# Nanobody substitutions against a Clostridium sensory transduction regulator

The target was a sensory transduction regulator from Clostridium.

Target sequence: MRNNAIEFEKYIEEHRLPLNKGLNVDEFTIFSFPEKITINGVTKPVLGGGQDRRAVISLRDDDTLADIFCFNIASISKAQDKYKLYALFNELNSTYKYVSFYEDNEIISAKVSLPFNDNFDADLVFQMLSIIFRAVDEEYPKILSTLHN

Starting nanobody, numbered sequentially and not by an antibody scheme: AVQLQASGGGFVQPGGSLRLSCAASGFTVSNKIMGWFRQAPGKEREFVSYILVIGDATFYADSVKGRFTISRDNSKNTVYLQMNSLRAEDTATYYCAKIIVLWSGGEDVLIDYWGQGTQVTVSS

In silico complex, binder last:
């Protein structure tokens, strides 16, 4: 199958987007942004905020799922009280309709998952990525404060 | 054939108001990220406001928060920028745009299409 990934690759080429070429991993095709891009001779990070954050779009090859991630928002290894952090995730996840904040292997990340059934929409994928970025930017100070207290 | 037609600019005194319109053809604004940008003479184009589809979330540059309001009328396939309490530093050519993605940090964007500009001049 992989029709959604093929359509997404065409969209990326047509709009000259700065995504890496799709990488096949198991039953997924993975699209990521480079760490840095060059615009008008100026090289800058793709993502702001001074962290090794990574944006990843994962399309399942059976064309039923798109996962949109912002990885590596922060590490909980320095958390004073992990219970306070999990309580924060509960608050955030009850506030945001689409974005989930979570921890996996001591790394805080955010994601949106979209089901598809013959209605793949690359514009929607980028809208959800934008929503993740706005949510992460808005909540980052609170996440840091919770980690240090 | 995608087109974005911005209008509603003009001359206004400080403290006055204007409403800009951006009529779209070739796509439906109701399911796209849309935004307003401006460019003063000798300066780089800067973001003013964005509106997303989901939740009708809106975002503003700090310099315009509380004074400008972005909105969308899906029946007219049009995006608006209501500009109140205008100041001399708001003088610029204003552009609407169809946006692919809003990056972290809020000011970097990937633009699909730019509209034609409309001039706003705030002067005594």
């Amino acid at each position: 199958m992989r029709n959604n990934a093929i359509e997404f690759e065409k969209y990326i080429e047509e709009h000259r987007l700065p995504l890496n070429k799709g990488l096949n991993v198991d039953e997924f095709t993975i699209f990521s942004f480079p760490e840095k891009i060059t615009i008008n001779g100026v090289t800058k990070p793709v993502l702001g905020g001074g962290q090794d954050r990574r944006a990843v779009i994962s399309l399942r090859d059976d064309d039923t799922l798109a996962d949109i991630f912002c990885f590596n928002i922060a590490s909980i290894s320095k958390a004073q009280d992990k219970y306070k952090l999990y309580a924060l995730f509960n608050e955030l996840n009850s506030t945001y309709k689409y974005v989930s904040f979570y921890e996996d292997n001591e790394i805080i990340s955010a994601k949106v998952s979209l089901p598809f059934n013959d209605n793949f929409d690359a514009d929607l994928v980028f809208q959800m990525l934008s929503i993740i970025f706005r949510a992460v930017d808005e909540e980052y100070p609170k996440i840091l404060s919770t980690l240090h207290n | 054939a995608v087109q974005l037609q911005a209008s509603g600019g003009g001359f206004v005194q400080p403290g006055g108001s204007l409403r800009l319109s951006c009529a779209a053809s070739g796509f439906t604004v109701s399911n796209k990220i849309m935004g307003w940008f401006r460019q003063a003479p000798g300066k780089e184009r800067e973001f003013v406001s964005y509106i997303l589809v989901i939740g009708d979330a809106t975002f503003y540059a700090d310099s315009v928060k509380g004074r400008f309001t972005i909105s969308r009328d899906n029946s007219k396939n049009t995006v608006y920028l209501q500009m109140n309490s205008l100041r001399a530093e708001d003088t610029a050519t204003y552009y609407c745009a169809k946006i692919i993605v809003l990056w972290s940090g809020g000011e970097d964007v990937l633009i699909d299409y730019w509209g034609q500009g409309t001039q706003v001049t705030v002067s005594s």

All structures and binding effects described here were computed, and none was measured in an experiment.

## Round 1: D to Q at position 112

Substituting D to Q at position 112, in CDR3, reduced predicted binding relative to the starting design. The aspartate had formed a hydrogen bond with H15 on a target helix. Glutamine is longer and uncharged and may have suited that histidine less well, but the variant could not be placed reliably enough to tell.

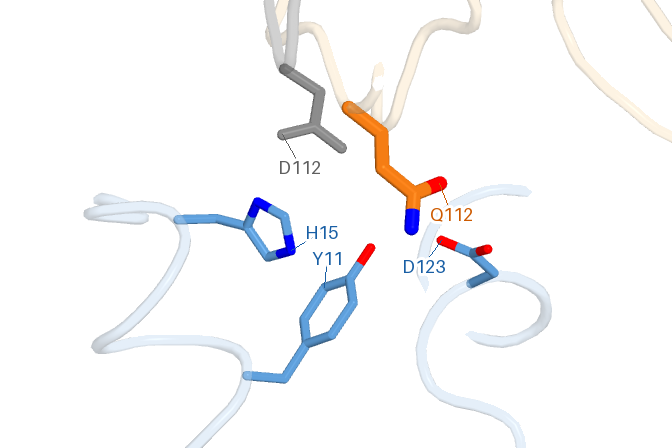
D to Q at position 112, with the old side chain in gray, the new one in orange and target residues Y11, H15 and D123 in blue. Throughout, dashed lines are the polar contacts of just the one model drawn; only those that persist from model to model count as bonds in the text.

## Round 2: L to Y at position 102

The variant with L to Y at position 102, in CDR3, was predicted to bind far worse than the starting design. The leucine had rested against target S130 and hydrogen-bonded to it through the backbone. No dependable binding geometry emerged for tyrosine, whose rigid, polar-tipped ring may have fitted poorly so close to the helix.

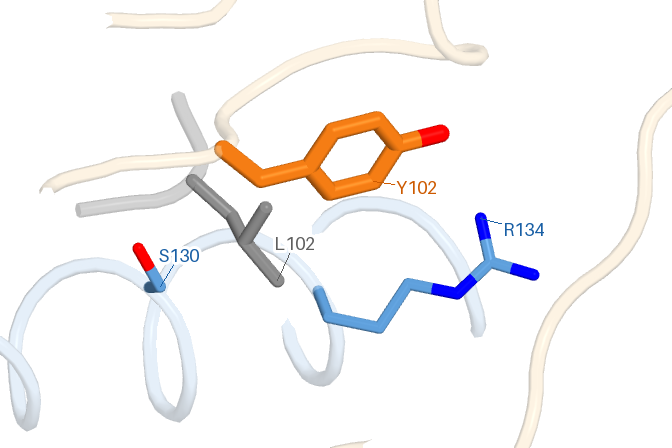
L to Y at position 102, beside target S130 and R134.

## Round 3: G to A at position 105

G to A at position 105, in CDR3, was predicted to be neutral and was not kept. The glycine backbone had hydrogen-bonded to target D137, whereas alanine made no persistent contact. Hydrogen bonds from binder W103 to target R134 and from binder S104 to target D137 also disappeared, suggesting that these polar links contributed little net benefit.

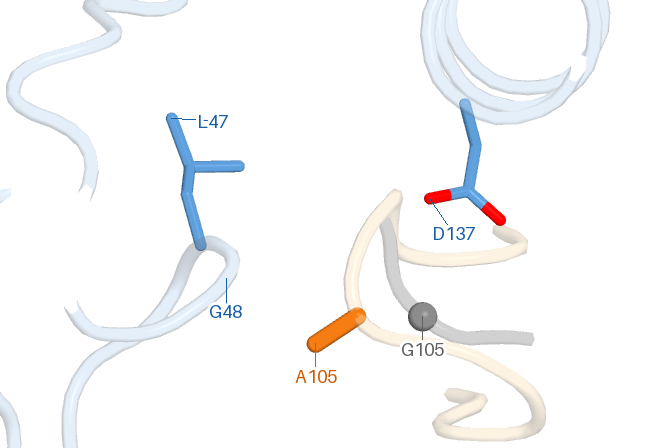
G to A at position 105, with target L47, G48 and D137.

## Round 4: D to A at position 108

Predicted binding was essentially unchanged by D to A at position 108, in CDR3, so the starting design remained the running best. A salt bridge with target K44 gave way to a glancing contact with target P45. Charge pairs often gain little over their separate interactions with water, which could explain why this one was dispensable.

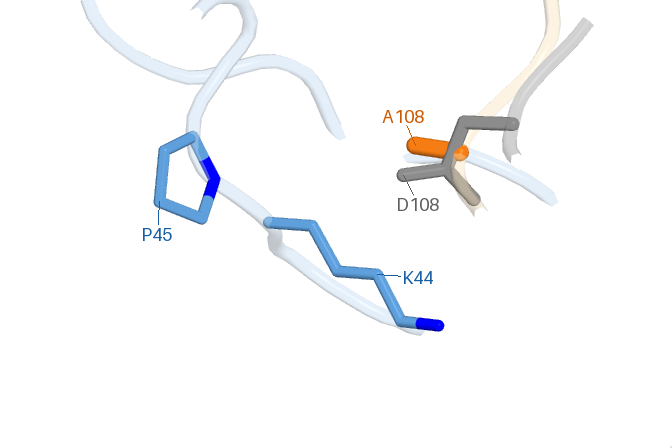
D to A at position 108, near target K44 and P45.

## Round 5: V to G at position 53

With V to G at position 53, in CDR2, the nanobody outperformed the starting design in silico. Valine had leaned against target Q127, while glycine formed a backbone hydrogen bond to it. Neighboring binder I54 gained both a backbone hydrogen bond and close contact with the same glutamine, and binder V101 gained contact with target S130.

Removing the branched side chain probably let the CDR2 main chain approach the amide of target Q127. This variant became the running best, and G53 was carried forward.

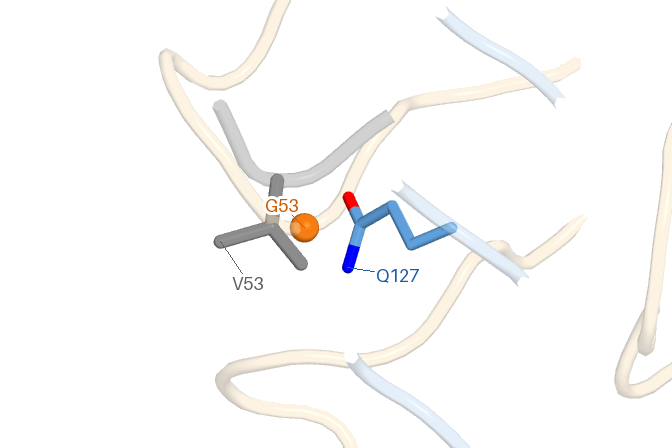
V to G at position 53, next to target Q127.

## Round 6: L to E at position 102

L to E at position 102 was predicted to be severely damaging to the running best. Leucine had lain against target S130, with backbone hydrogen bonds to target S130 and R134, and the glutamate variant had no trustworthy placement. Burying a charge could have been costly. Since tyrosine also fared badly, the broader inference was that this site preferred a nonpolar side chain of moderate size.

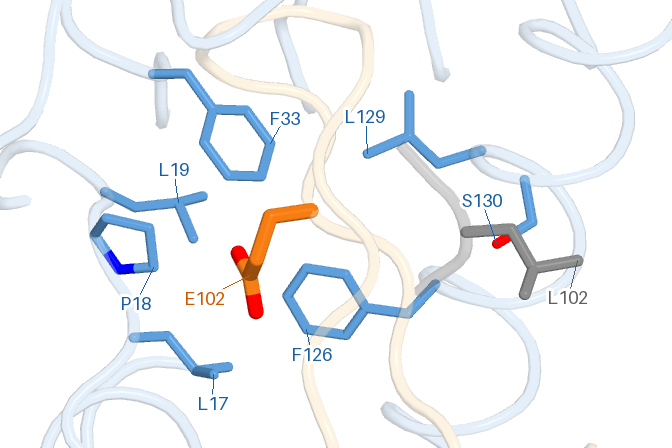
L to E at position 102, laid onto the earlier design's pose among target residues including L17, F33, F126 and S130.

## Round 7: D to L at position 112

The substitution D to L at position 112 underperformed the running best in silico. Aspartate had both touched and hydrogen-bonded to target H15, but leucine held no lasting contact. New interactions appeared between binder V101 and target F126, binder I111 and target L17, and binder Y113 and target H15, the last a hydrogen bond. They apparently did not make up for the missing carboxylate.

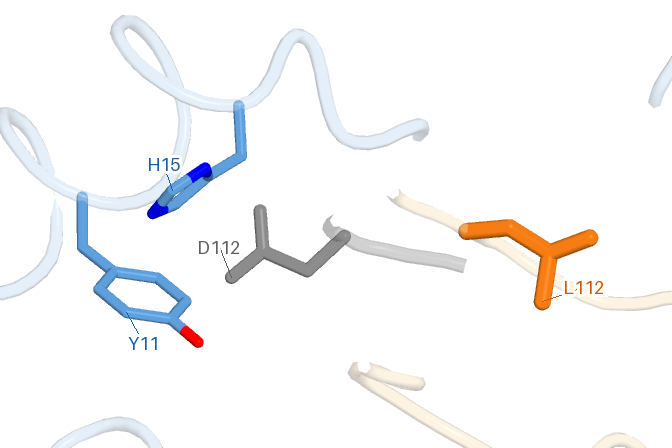
D to L at position 112, with target Y11 and H15.

## Round 8: I to L at position 100

I to L at position 100, in CDR3, was predicted to be deleterious relative to the running best. Isoleucine had sat against target H15, L17 and F126, and leucine kept the last two while exchanging H15 for Y11. Binder V101 moved onto target F126 and away from L129 and S130. Because the two side chains are isomers of similar hydrophobicity, the position of the branch probably mattered.

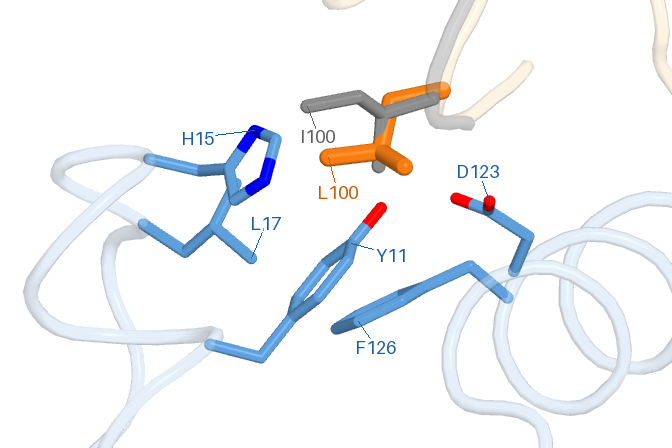
I to L at position 100, among target Y11, H15, L17, D123 and F126.

## Round 9: S to M at position 104

S to M at position 104, in CDR3, was predicted to be tolerated but did not displace the running best. Serine had contacted target L47 and F133 and hydrogen-bonded to D137. Methionine lost that bond, retained the other contacts and extended along target V136 and D137. The added surface contact may have roughly offset the lost polar interaction.

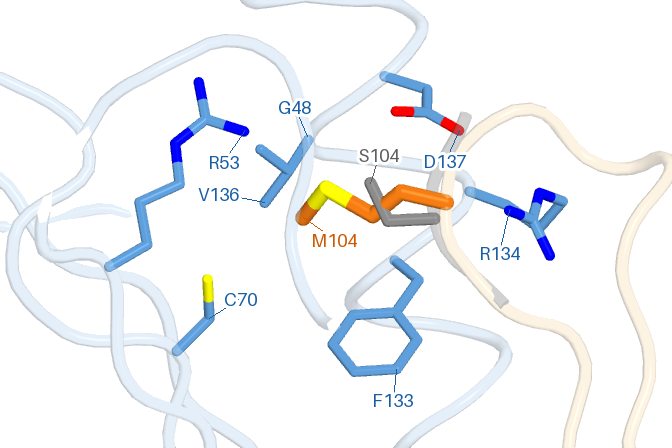
S to M at position 104, with target residues including F133, V136 and D137.

## Round 10: D to P at position 112

Predicted binding fell sharply below that of the running best with D to P at position 112. Proline kept neither the hydrogen bond nor the contact with target H15, and the nanobody shifted on the target. Binder V101 and W103 gained backbone hydrogen bonds to target S130, but binder I54 lost its bond to target Q127. Beyond removing the carboxylate, proline's ring probably distorted the base of CDR3.

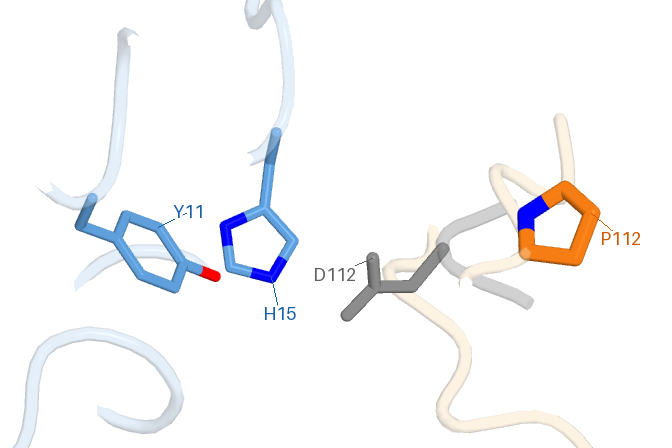
D to P at position 112, beside target Y11 and H15.

## Round 11: I to F at position 33

The CDR1 substitution I to F at position 33 performed about as well as the running best in silico and was not retained. Both side chains lay against target Q127. Binder V101 and L102 gained contacts with target F126 and R134, respectively, while the losses included the salt bridge from binder K32 to target D123. The larger ring seemed to redistribute contacts without net benefit.

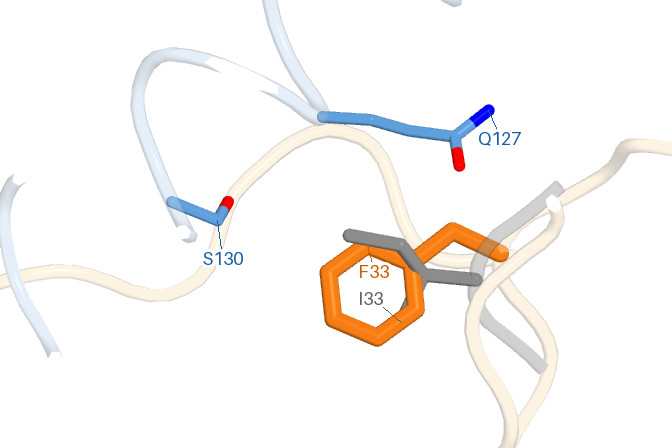
I to F at position 33, near target Q127 and S130.

## Round 12: S to I at position 104

S to I at position 104 greatly improved predicted binding over the running best. Serine's hydrogen bond to target D137 and contact with L47 were given up, and isoleucine settled among target F33, I37, V46 and F133. The surrounding loop adjusted: binder W103 gained contact with target S130 and R134, binder V101 traded target L129 and S130 for F126, and binder L102 no longer rested against S130.

The likely reason was burial of a compact, branched side chain in a hydrophobic cluster. Methionine had not engaged target F33, I37 or V46, so hydrophobicity alone appeared insufficient. The variant carrying G53 and I104 became the running best.

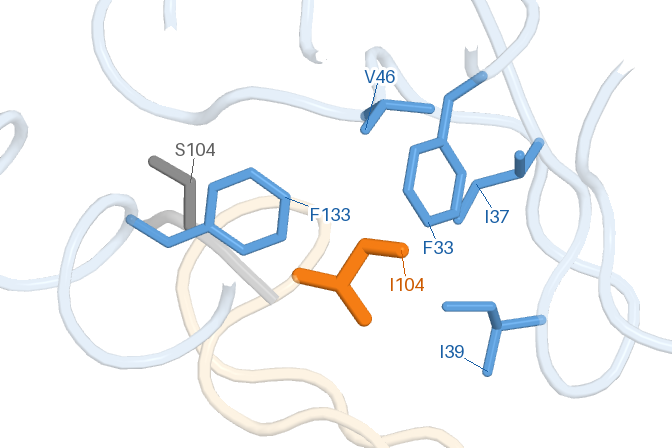
S to I at position 104, with the old binder laid onto the new pose beside target F33, I37, I39, V46 and F133.

## Round 13: V to P at position 101

The variant with V to P at position 101, in CDR3, was predicted to bind far worse than the running best. Valine had contacted target F126 and F133, two aromatic residues on the same helix. The proline variant yielded no reliable complex, so its contacts could not explain the result, although a backbone restriction in this part of the loop was a plausible cause.

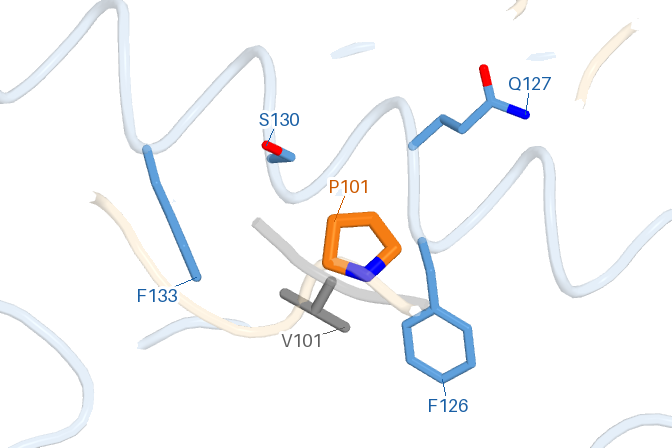
V to P at position 101, with target F126, Q127, S130 and F133.

## Round 14: W to Y at position 103

W to Y at position 103, in CDR3, reduced predicted binding against the running best. Tryptophan had spanned target S130 and R134, whereas tyrosine covered only R134. Binder L102 and D112 gained contact with target S130 and H15, respectively, but binder L110 lost target I39. The smaller ring probably covered the helix less effectively than the indole.

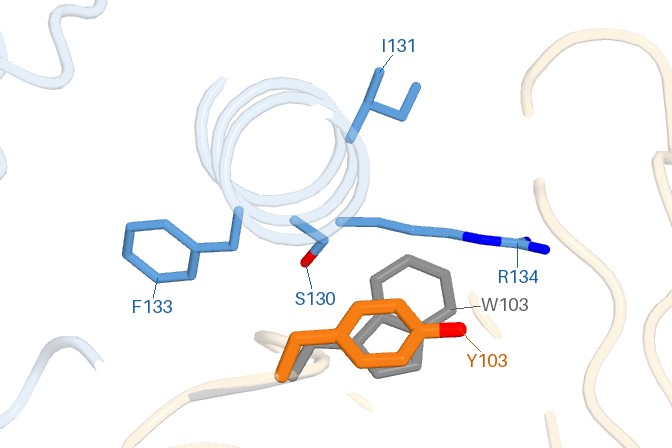
W to Y at position 103, alongside target S130, I131, F133 and R134.

## Round 15: V to Y at position 109

V to Y at position 109, in CDR3, was predicted to be neutral, and the running best was kept. Valine and tyrosine each only grazed target I39, consistent with a peripheral position where extra bulk had little to engage.

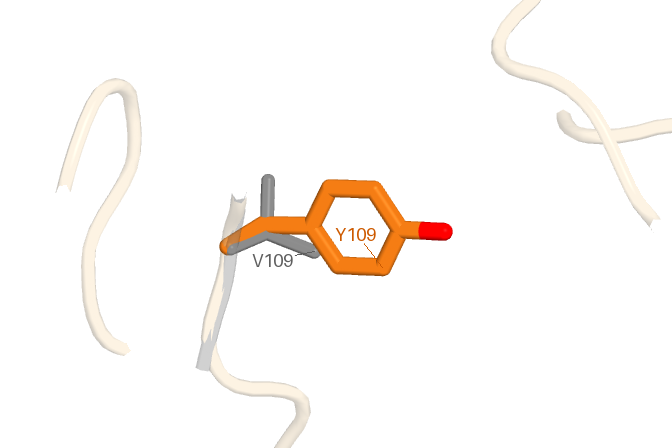
V to Y at position 109, with no target residue close enough to be drawn.

## Round 16: D to P at position 112

Applied to the running best that now carried I104, D to P at position 112 was again predicted to be strongly deleterious. The hydrogen bond to target H15 vanished and the nanobody moved. Binder K98 picked up a hydrogen bond to that histidine, but binder N31 and I33 lost their interactions with target Q127, as did binder L52 with target I131. A constraint in CDR3 thus seemed to unsettle the other two loops.

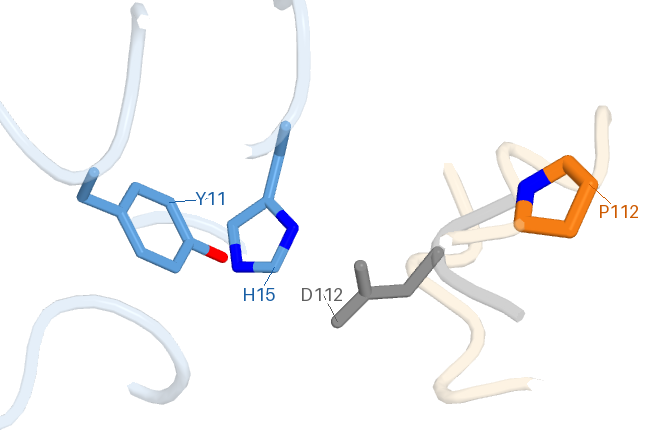
D to P at position 112, near target Y11 and H15.

## The final design and the target's preferences

The best design overall combined V to G at position 53 with S to I at position 104. It was predicted to bind far better than the starting nanobody, and its interface was modelled with confidence.

Final sequence: AVQLQASGGGFVQPGGSLRLSCAASGFTVSNKIMGWFRQAPGKEREFVSYILGIGDATFYADSVKGRFTISRDNSKNTVYLQMNSLRAEDTATYYCAKIIVLWIGGEDVLIDYWGQGTQVTVSS

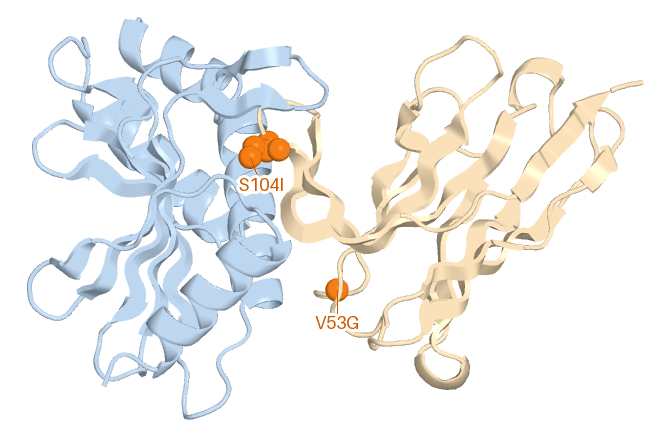
The whole final complex, with the target in pale blue, the binder in pale orange and the substitutions at positions 53 and 104 as orange spheres.

The predictions favored a closely fitted hydrophobic CDR3. That meant isoleucine at position 104 for target F33, I37, V46 and F133, isoleucine at 100 for target Y11, H15, L17 and F126, and valine at 101 for target F126 and F133. Leucine at 102 and the broad tryptophan ring at 103 suited the target helix around S130 and R134. Among polar interactions, the predictions favored aspartate at 112 for target H15, and glycine at 53, with which the CDR2 backbone hydrogen-bonded to target Q127.

Binder positions 33, 105, 108 and 109 each tolerated the one substitution tried, without predicted gain. The predictions argued most strongly against proline at 101 or 112 and tyrosine or glutamate at 102. They also disfavored glutamine or leucine at 112, and even the conservative choices of leucine at 100 and tyrosine at 103.